# Side-chain substitutions in a minibinder against a DUF188 domain protein

The target was a DUF188 domain-containing protein from Halonatronomonas betaini: MKILVDGDGSPVIQITEKIAKEFSYKLIIFTNYAHQIESDYAKIKKLDIESQSVDMEIINRVEAGDIVITQDYGLAALVLGKGATVLNNSGNRYTEENIDNLLAKRHLYAKMRRANKRHPTHSKRTPEEDKNFKKCLIRLLEGRD

The starting design was a 90-residue minibinder: DDAARRFVFILRLAARLLGKVIDLVRRFPDMSITAIRRYARFLLSNLLDEYDDDLSEREAIFLEQLYDVAINIFLSVLRRRRRRRRRRRQ

In silico complex, binder last:
């Protein structure tokens, strides 16, 4: 069992590394921009941007029972089909029950931008999001005894 | 003419999206139909974001319709192939 991280633009790499180390879980971070990540615990998978995608490399390695950390709804949809647990950077799970609604919302927002309609913009990341992510990840790891 | 160039451009975008779905299935031949449909929807949403300045509303609607038809055809073919493969294994 392992934790797989979509590392490109992730604000939770350090939090995830600390928790994975405390629970002795294998941690792999996938990125096209490996020079932006330093770690003495995680395995950093450096990917060639022209020949490899983060999404496809994670899908290739994910197994049932693994935890995947990503904001990407497309990756989430695929790894849910392989039996992984998916957690976003705010500590919210993508599930078989909610993923279709999330995809539909994303599609609607794309249409709204094209029609010049206003839509909600994301706010800056807060300390509460860090706390929630930490709590949710710890809970997942404790429940896997 | 310009109308023909736009039509060909939309066809090429739809073909690019379908090509990505085909590549996914080639790499992961047992991927569920449900997961493939979710991925296909995600790809369209991303492309519409990418081409926000380049596509009119009418062109985006046409692209979506064309792509939906192409995906439904591809998935129909895929389901038929998987049924034959299961029978041969039995």
């Amino acid at each position: 069992m392992k934790i797989l991280v979509d590392g490109d633009g992730s604000p939770v790499i350090q939090i995830t590394e600390k928790i994975a180390k405390e629970f002795s879980y294998k941690l792999i971070i996938f990125t096209n921009y490996a020079h932006q990540i330093e770690s003495d615990y995680a395995k950093i998978k450096k990917l060639d941007i022209e020949s490899q995608s983060v999404d496809m490399e994670i899908i290739n390695r994910v197994e049932a029972g693994d935890i995947v950390i990503t904001q990407d709804y497309g990756l989430a949809a695929l790894v849910l089909g392989k039996g992984a647990t998916v957690l976003n950077n705010s500590g919210n799970r993508y599930t078989e029950e909610n993923i279709d609604n999330l995809l539909a919302k994303r599609h609607l927002y794309a249409k709204m931008r094209r029609a010049n309609k206003r839509h909600p913009t994301h706010s800056k990341r807060t300390p509460e999001e860090d706390k929630n992510f930490k709590k949710c990840l710890i809970r997942l790891l404790e429940g896997r005894d | 003419d310009d109308a023909a160039r736009r039509f060909v451009f939309i066809l090429r975008l739809a073909a690019r999206l379908l090509g990505k779905v085909i590549d996914l299935v080639r790499r992961f031949p047992d991927m569920s139909i449900t997961a493939i449909r979710r991925y296909a929807r995600f790809l369209l949403s991303n492309l519409l974001d990418e081409y926000d300045d380049d596509l009119s509303e009418r062109e985006a609607i046409f692209l979506e319709q064309l792509y939906d038809v192409a995906i439904n055809i591809f998935l129909s073919v895929l389901r038929r192939r998987r049924r034959r493969r299961r029978r041969r294994r039995q």

All structures and binding effects described here were inferred by computation, and none was observed experimentally.

The site was largely helical, with a nonpolar patch around target Met56, Gly74 and Leu78 and a basic stretch from Arg106 to Arg114. The binder's second helix spanned both, flanked by its first and third. Each round was compared with the baseline, the best design up to that point. Substitutions were always in the binder, and residues numbered above 90 always belong to the target.

## The nonpolar patch and its margins

Round 1 changed Tyr39 to Trp and Leu55 to His. On this prediction, the pair would strengthen binding, and it became the baseline. In the second helix, Trp39 kept tyrosine's contacts with target Met56 and Leu78 and added Gly74, plausibly because a broader ring covers more of the patch. His55, in a loop, made no lasting contact in this model.

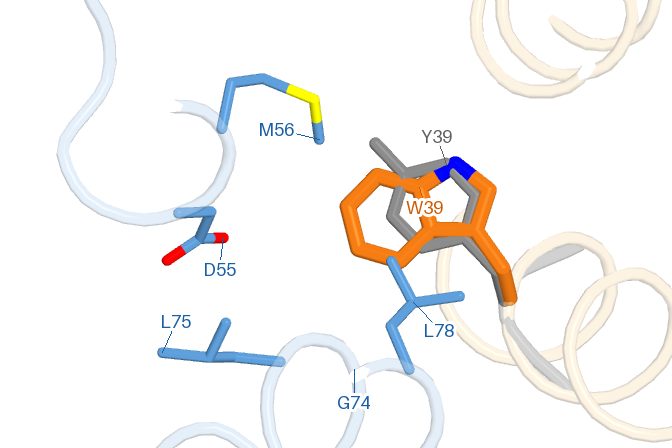
Tyr39 to Trp beside target Met56, Gly74 and Leu78, with the old side chain gray, the new one orange and target residues blue. These views use one predicted model apiece and draw its polar contacts as dashes; the text follows the consensus of the predictions, so the two can differ.

Round 2, Leu24 to Arg with Leu48 to Gln, seemed to hurt predicted binding severely. No reliable complex could be modelled. Leu24, in the first helix, had rested against target Met56 and Leu78, where a charge would probably be costly to bury. Leu48, in the second, had grazed the basic stretch.

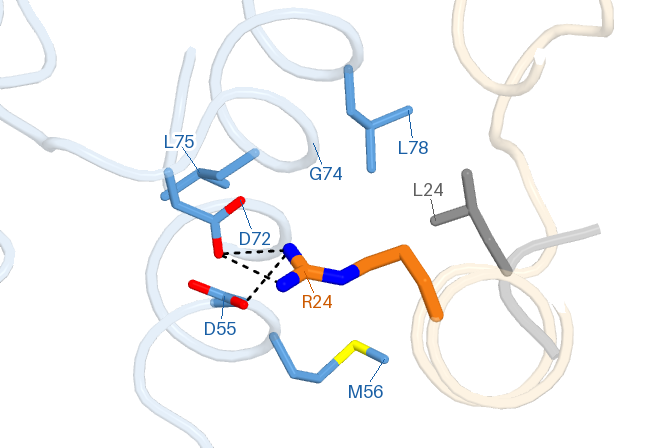
Leu24 to Arg near target Met56, Leu75 and Leu78.

Round 3 changed Asp23 to Asn and Phe42 to Ser. Predicted affinity was higher, and both were carried forward. Position 23 stayed clear of the target. Phe42 had lain against target Asp72, Tyr73, Gly74, Leu103 and Arg106, whereas serine only brushed Gly74 and Leu103. Binder Asp49 gained contact with Arg106. The ring may have crowded this partly polar spot, though the contacts do not establish that.

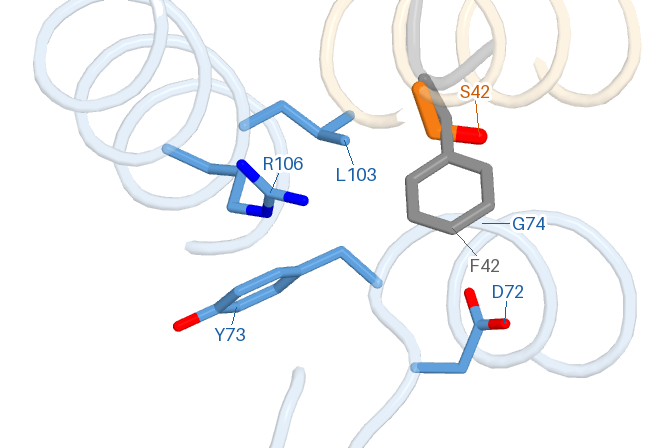
Phe42 to Ser facing target Asp72, Tyr73, Gly74, Leu103 and Arg106.

## His107 and the basic stretch

Round 4 changed Ile36 to Met and Arg41 to Pro, which would weaken binding greatly, according to the model. Position 36 lost a faint contact with target Leu78, and binder residues 41, 44 and 45 all stopped leaning on His107. Proline lacks a backbone amide hydrogen and may have distorted the second helix.

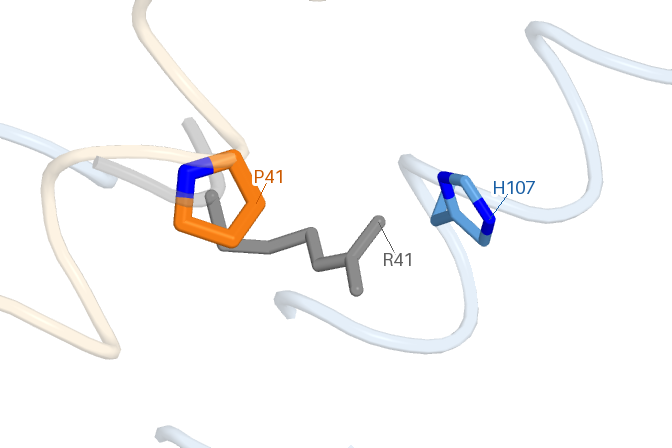
Arg41 to Pro next to target His107.

Round 5, Asn46 to Arg with Glu64 to Gln, appeared to hurt predicted binding. Position 46 traded a hydrogen bond to Arg106 for a salt bridge with target Asp72. In the third helix, Glu64 had hydrogen-bonded to His107 and paired with Lys111; neutral glutamine merely grazed His107. Binder Ser45 also lost its hydrogen bond to that histidine.

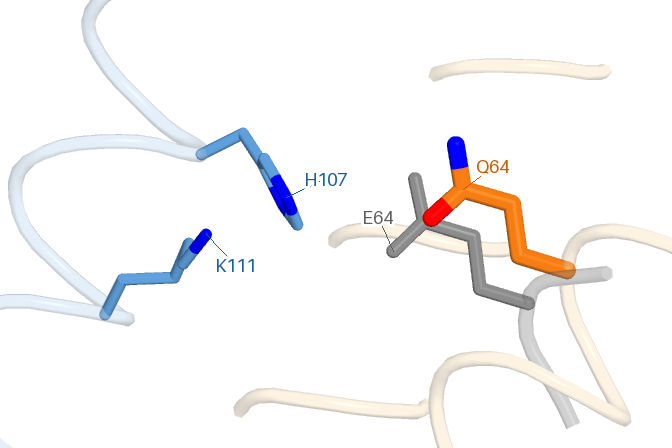
Glu64 to Gln near target His107 and Lys111.

Round 6 changed Arg27 to Tyr and Leu48 to Phe. Predicted affinity was similar, so the baseline stood. Phe48 extended leucine's contact with Arg114 to His107, Ala110 and Lys111. However, position 27 lost its light touch on target Met56 and Glu57, and binder Trp39 left Met56, perhaps offsetting any gain.

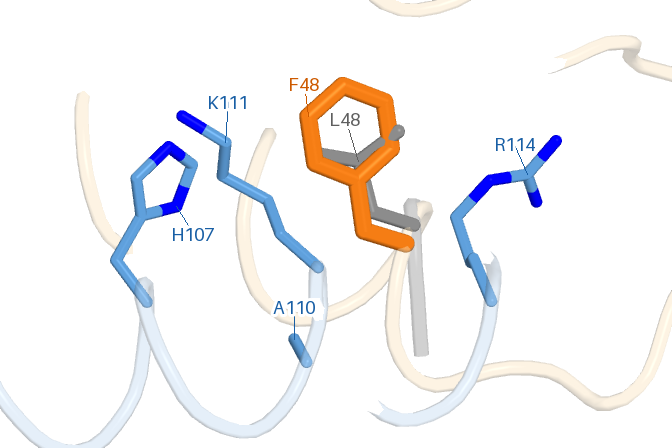
Leu48 to Phe among target His107, Ala110, Lys111 and Arg114.

Round 7 changed Ala35 to Ser and Leu48 to Val. On this prediction, binding would be about the same. In the second helix, Ser35 only skimmed target Ala77, Leu78 and Gly81, where alanine had sat against Leu78. Val48 met Ala110, Lys111 and Arg114, whose methyl group and aliphatic stems can accommodate a nonpolar neighbor.

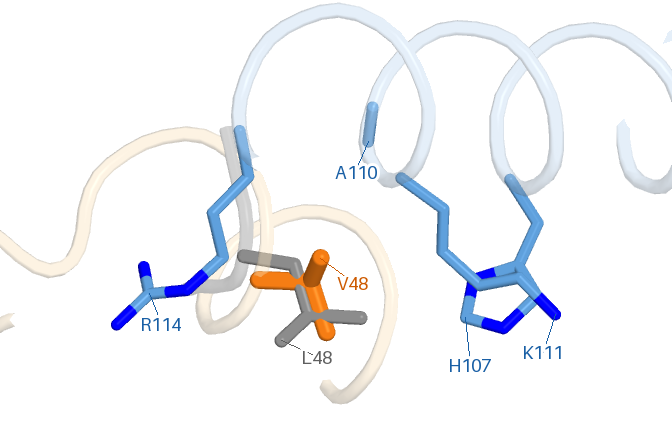
Leu48 to Val beside target Ala110, Lys111 and Arg114.

## Along the binder's second helix

Round 8, Trp39 to Val with Asn46 to Tyr, seemed very damaging to predicted binding. The model found no dependable placement for the binder. Valine is probably too short to span target Met56, Gly74 and Leu78, while tyrosine may not reproduce asparagine's hydrogen bond to Arg106.

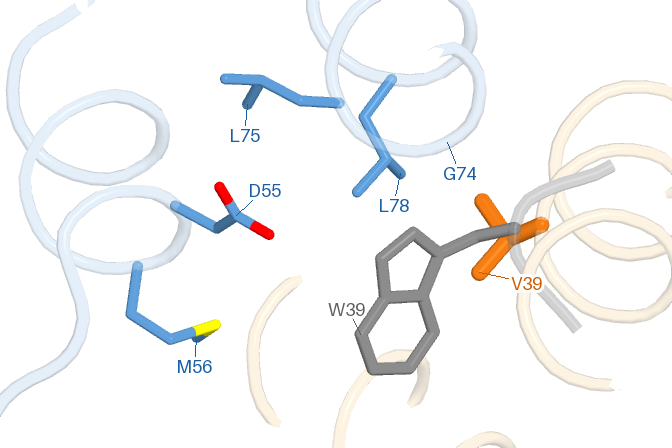
Trp39 to Val at target Met56, Gly74 and Leu78.

Round 9 changed Ala35 to Trp and His55 to Gln, and predicted affinity was far lower. Trp35 reached target Ala77, Leu80, Gly81 and Glu96, but binder Arg38 lost Ala77 and its salt bridge with Glu96, suggesting displacement by the ring. Gln55 lacked the backbone hydrogen bond to Arg114 that His55 made in the current baseline.

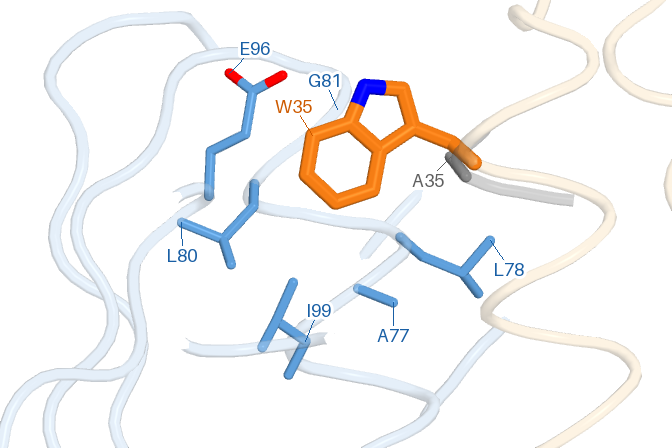
Ala35 to Trp near target Ala77, Leu80, Gly81 and Glu96.

Round 10 changed Asp49 to Glu and Glu57 to Tyr, which would leave modelled binding essentially unchanged. Glu49 retained contact with Ala110 and the salt bridge to Arg106, but not the bridge to Arg113. Tyr57, in the third helix, settled against Lys111 and Arg114, possibly compensating.

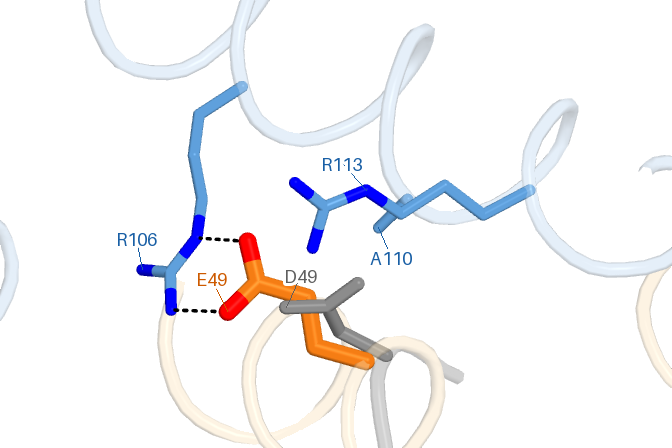
Asp49 to Glu facing target Arg106, Ala110 and Arg113.

Round 11, Leu48 to Phe with Ala60 to Lys, appeared to hurt predicted binding. Lys60, in the third helix, pressed against Arg114, while Phe48 lost the target and several binder contacts with His107 disappeared. Because Phe48 had been tolerated in round 6, the likelier cause was a long cation beside the basic stretch, alone or combined with the ring.

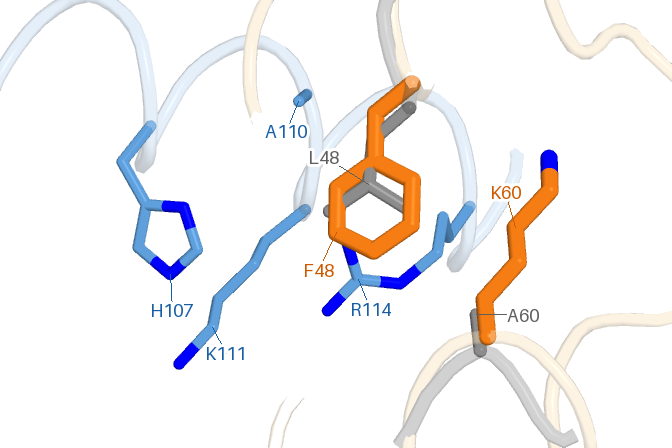
Leu48 to Phe and Ala60 to Lys near target His107, Ala110, Lys111 and Arg114.

## Contacts flanking Leu78 and Arg114

Round 12 changed Ala35 to Phe and Glu64 to Asp. Predicted affinity was much lower, and the complex could not be modelled with confidence. A ring again replaced the methyl group facing target Leu78, suggesting crowding, although the shorter acid might also have fallen short of His107 and Lys111.

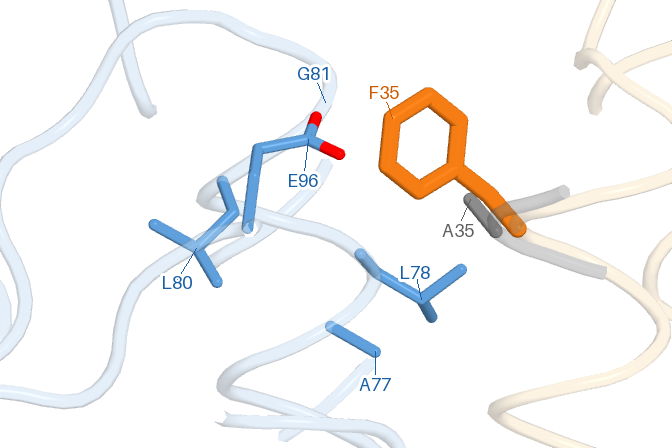
Ala35 to Phe near target Ala77, Leu78 and Glu96.

Round 13 changed Phe28 to Leu and His55 to Arg. On this prediction, binding would be weaker. In the loop after the first helix, Leu28 kept target Ile59 but exchanged Asn60 for Met56, which binder Leu24 and Trp39 no longer contacted. Arg55 lost the backbone hydrogen bond to Arg114, perhaps through charge repulsion.

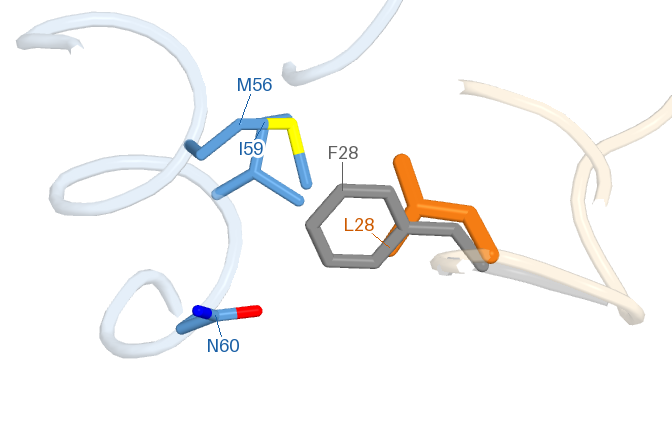
Phe28 to Leu beside target Met56, Ile59 and Asn60.

Round 14, Ala35 to Gly with Leu48 to Ile, seemed to do little to predicted binding. Glycine kept only a faint contact with target Leu78, and isoleucine, like valine, lay against Ala110, Lys111 and Arg114. Both positions apparently tolerated modest changes in shape.

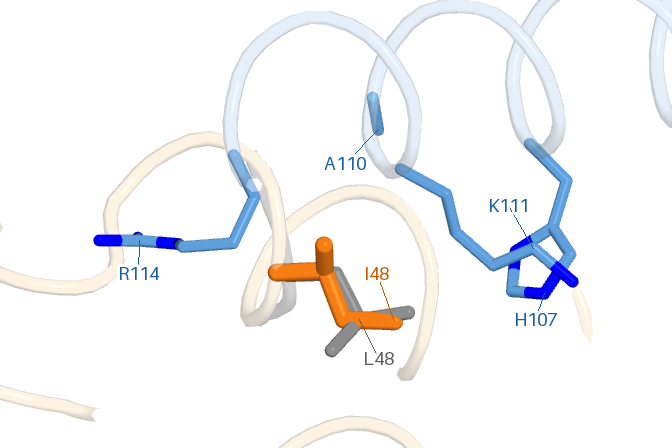
Leu48 to Ile beside target Ala110, Lys111 and Arg114.

Round 15 changed Leu48 to Ala and Asp49 to Thr, and predicted affinity fell sharply. Ala48 scarcely reached Ala110 and Arg114, while neutral Thr49 gave up the salt bridges to Arg106 and Arg113. Contacts with His107 were lost too. Nonpolar bulk and charge were removed together, so their effects could not be separated.

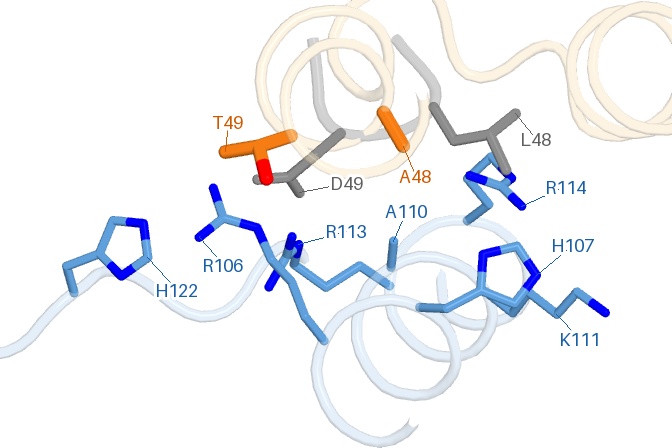
Leu48 to Ala and Asp49 to Thr opposite target Arg106, Ala110, Arg113 and Arg114.

## Around His107 and Arg113

Round 16 changed Ile36 to Val and Glu64 to Arg, which would weaken binding in the model. Val36 lost a marginal contact with target Leu78. Arg64 still hydrogen-bonded to His107 but could not pair with Lys111, and binder residues 41, 44 and 45 lost contacts with His107. The charge reversal probably disturbed this cluster.

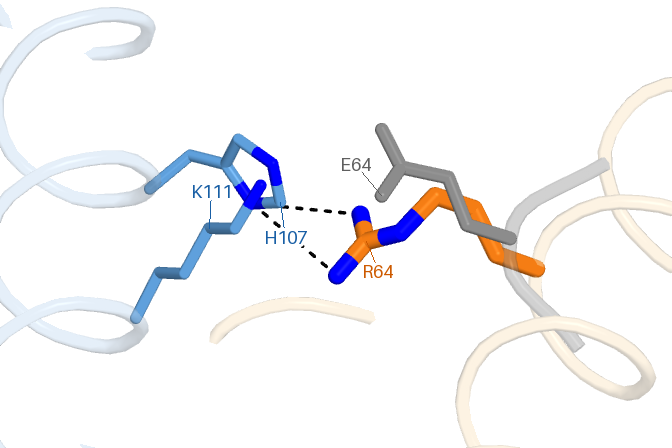
Glu64 to Arg near target His107 and Lys111.

Round 17, Arg41 to Leu with Asp52 to Ala, seemed to help predicted binding and became the baseline. Leu41 kept His107 and added Leu103, plausibly suiting that surface better than a cation. At the end of the second helix, Ala52 rested on Arg113, where aspartate had only brushed Arg114. Either substitution could have supplied the gain.

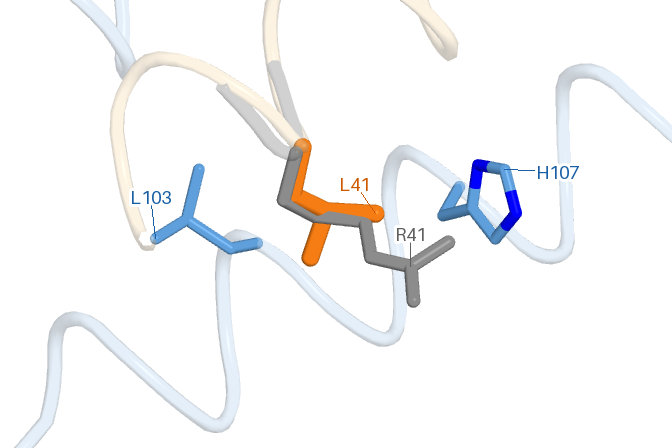
Arg41 to Leu against target Leu103 and His107.

Round 18 changed Asp49 to Glu and Tyr67 to His. Predicted affinity was similar, and neither was kept. Glu49 again paired with Arg106 and touched Arg113 without a salt bridge. Position 67, in the third helix, stayed away from the target.

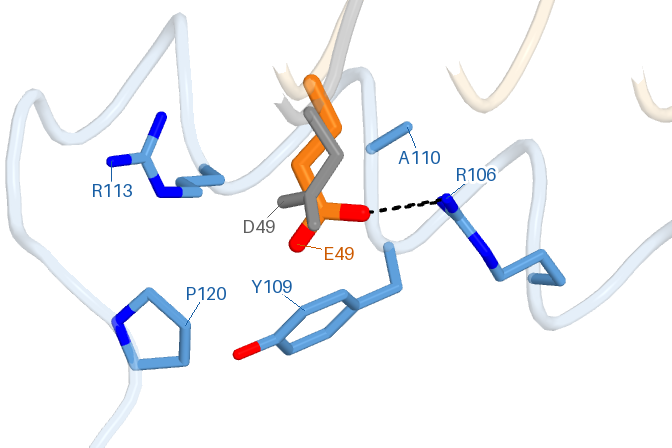
Asp49 to Glu near target Arg106, Ala110 and Arg113.

## What the target favors

The best design came from round 17. It carried Asn23, Trp39, Leu41, Ser42, Ala52 and His55, and was confidently modelled and predicted to bind far better than the start.

Its sequence was: DDAARRFVFILRLAARLLGKVINLVRRFPDMSITAIRRWALSLLSNLLDEYADDHSEREAIFLEQLYDVAINIFLSVLRRRRRRRRRRRQ

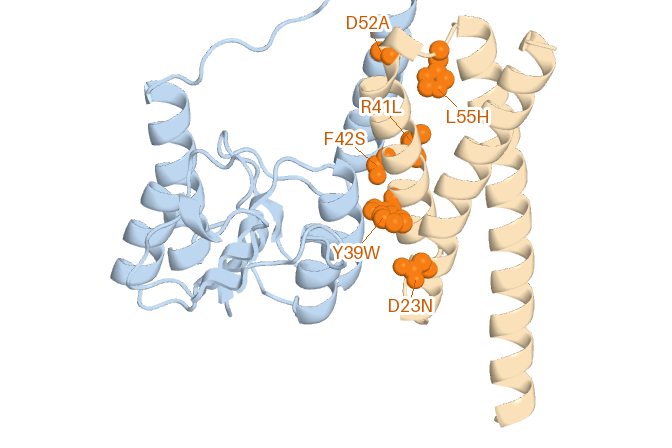
The final complex, with the target pale blue, the binder pale orange and side chains differing from the start as orange spheres.

Because substitutions came in pairs, individual preferences remained inferences. Over target Met56, Ile59 and Leu78, the predictions favored nonpolar binder residues: Leu24, Phe28 and a broad ring at 39. They favored a small residue at 35, leaving room for binder Arg38 to pair with Glu96 and Asp100, and serine over phenylalanine at 42.

Along the basic stretch, they favored leucine at 41, a nonpolar side chain larger than alanine at 48, and alanine at 52. The preferred polar partners were Ser45 and Glu64 for His107 and Lys111, Asn46 and an acid at 49 for Arg106, and His55 for Arg114. The predictions argued against aromatic bulk at 35, proline within the second helix, loss of the acid at 49 or 64, and new positive charge at 24, 46, 55, 60 or 64.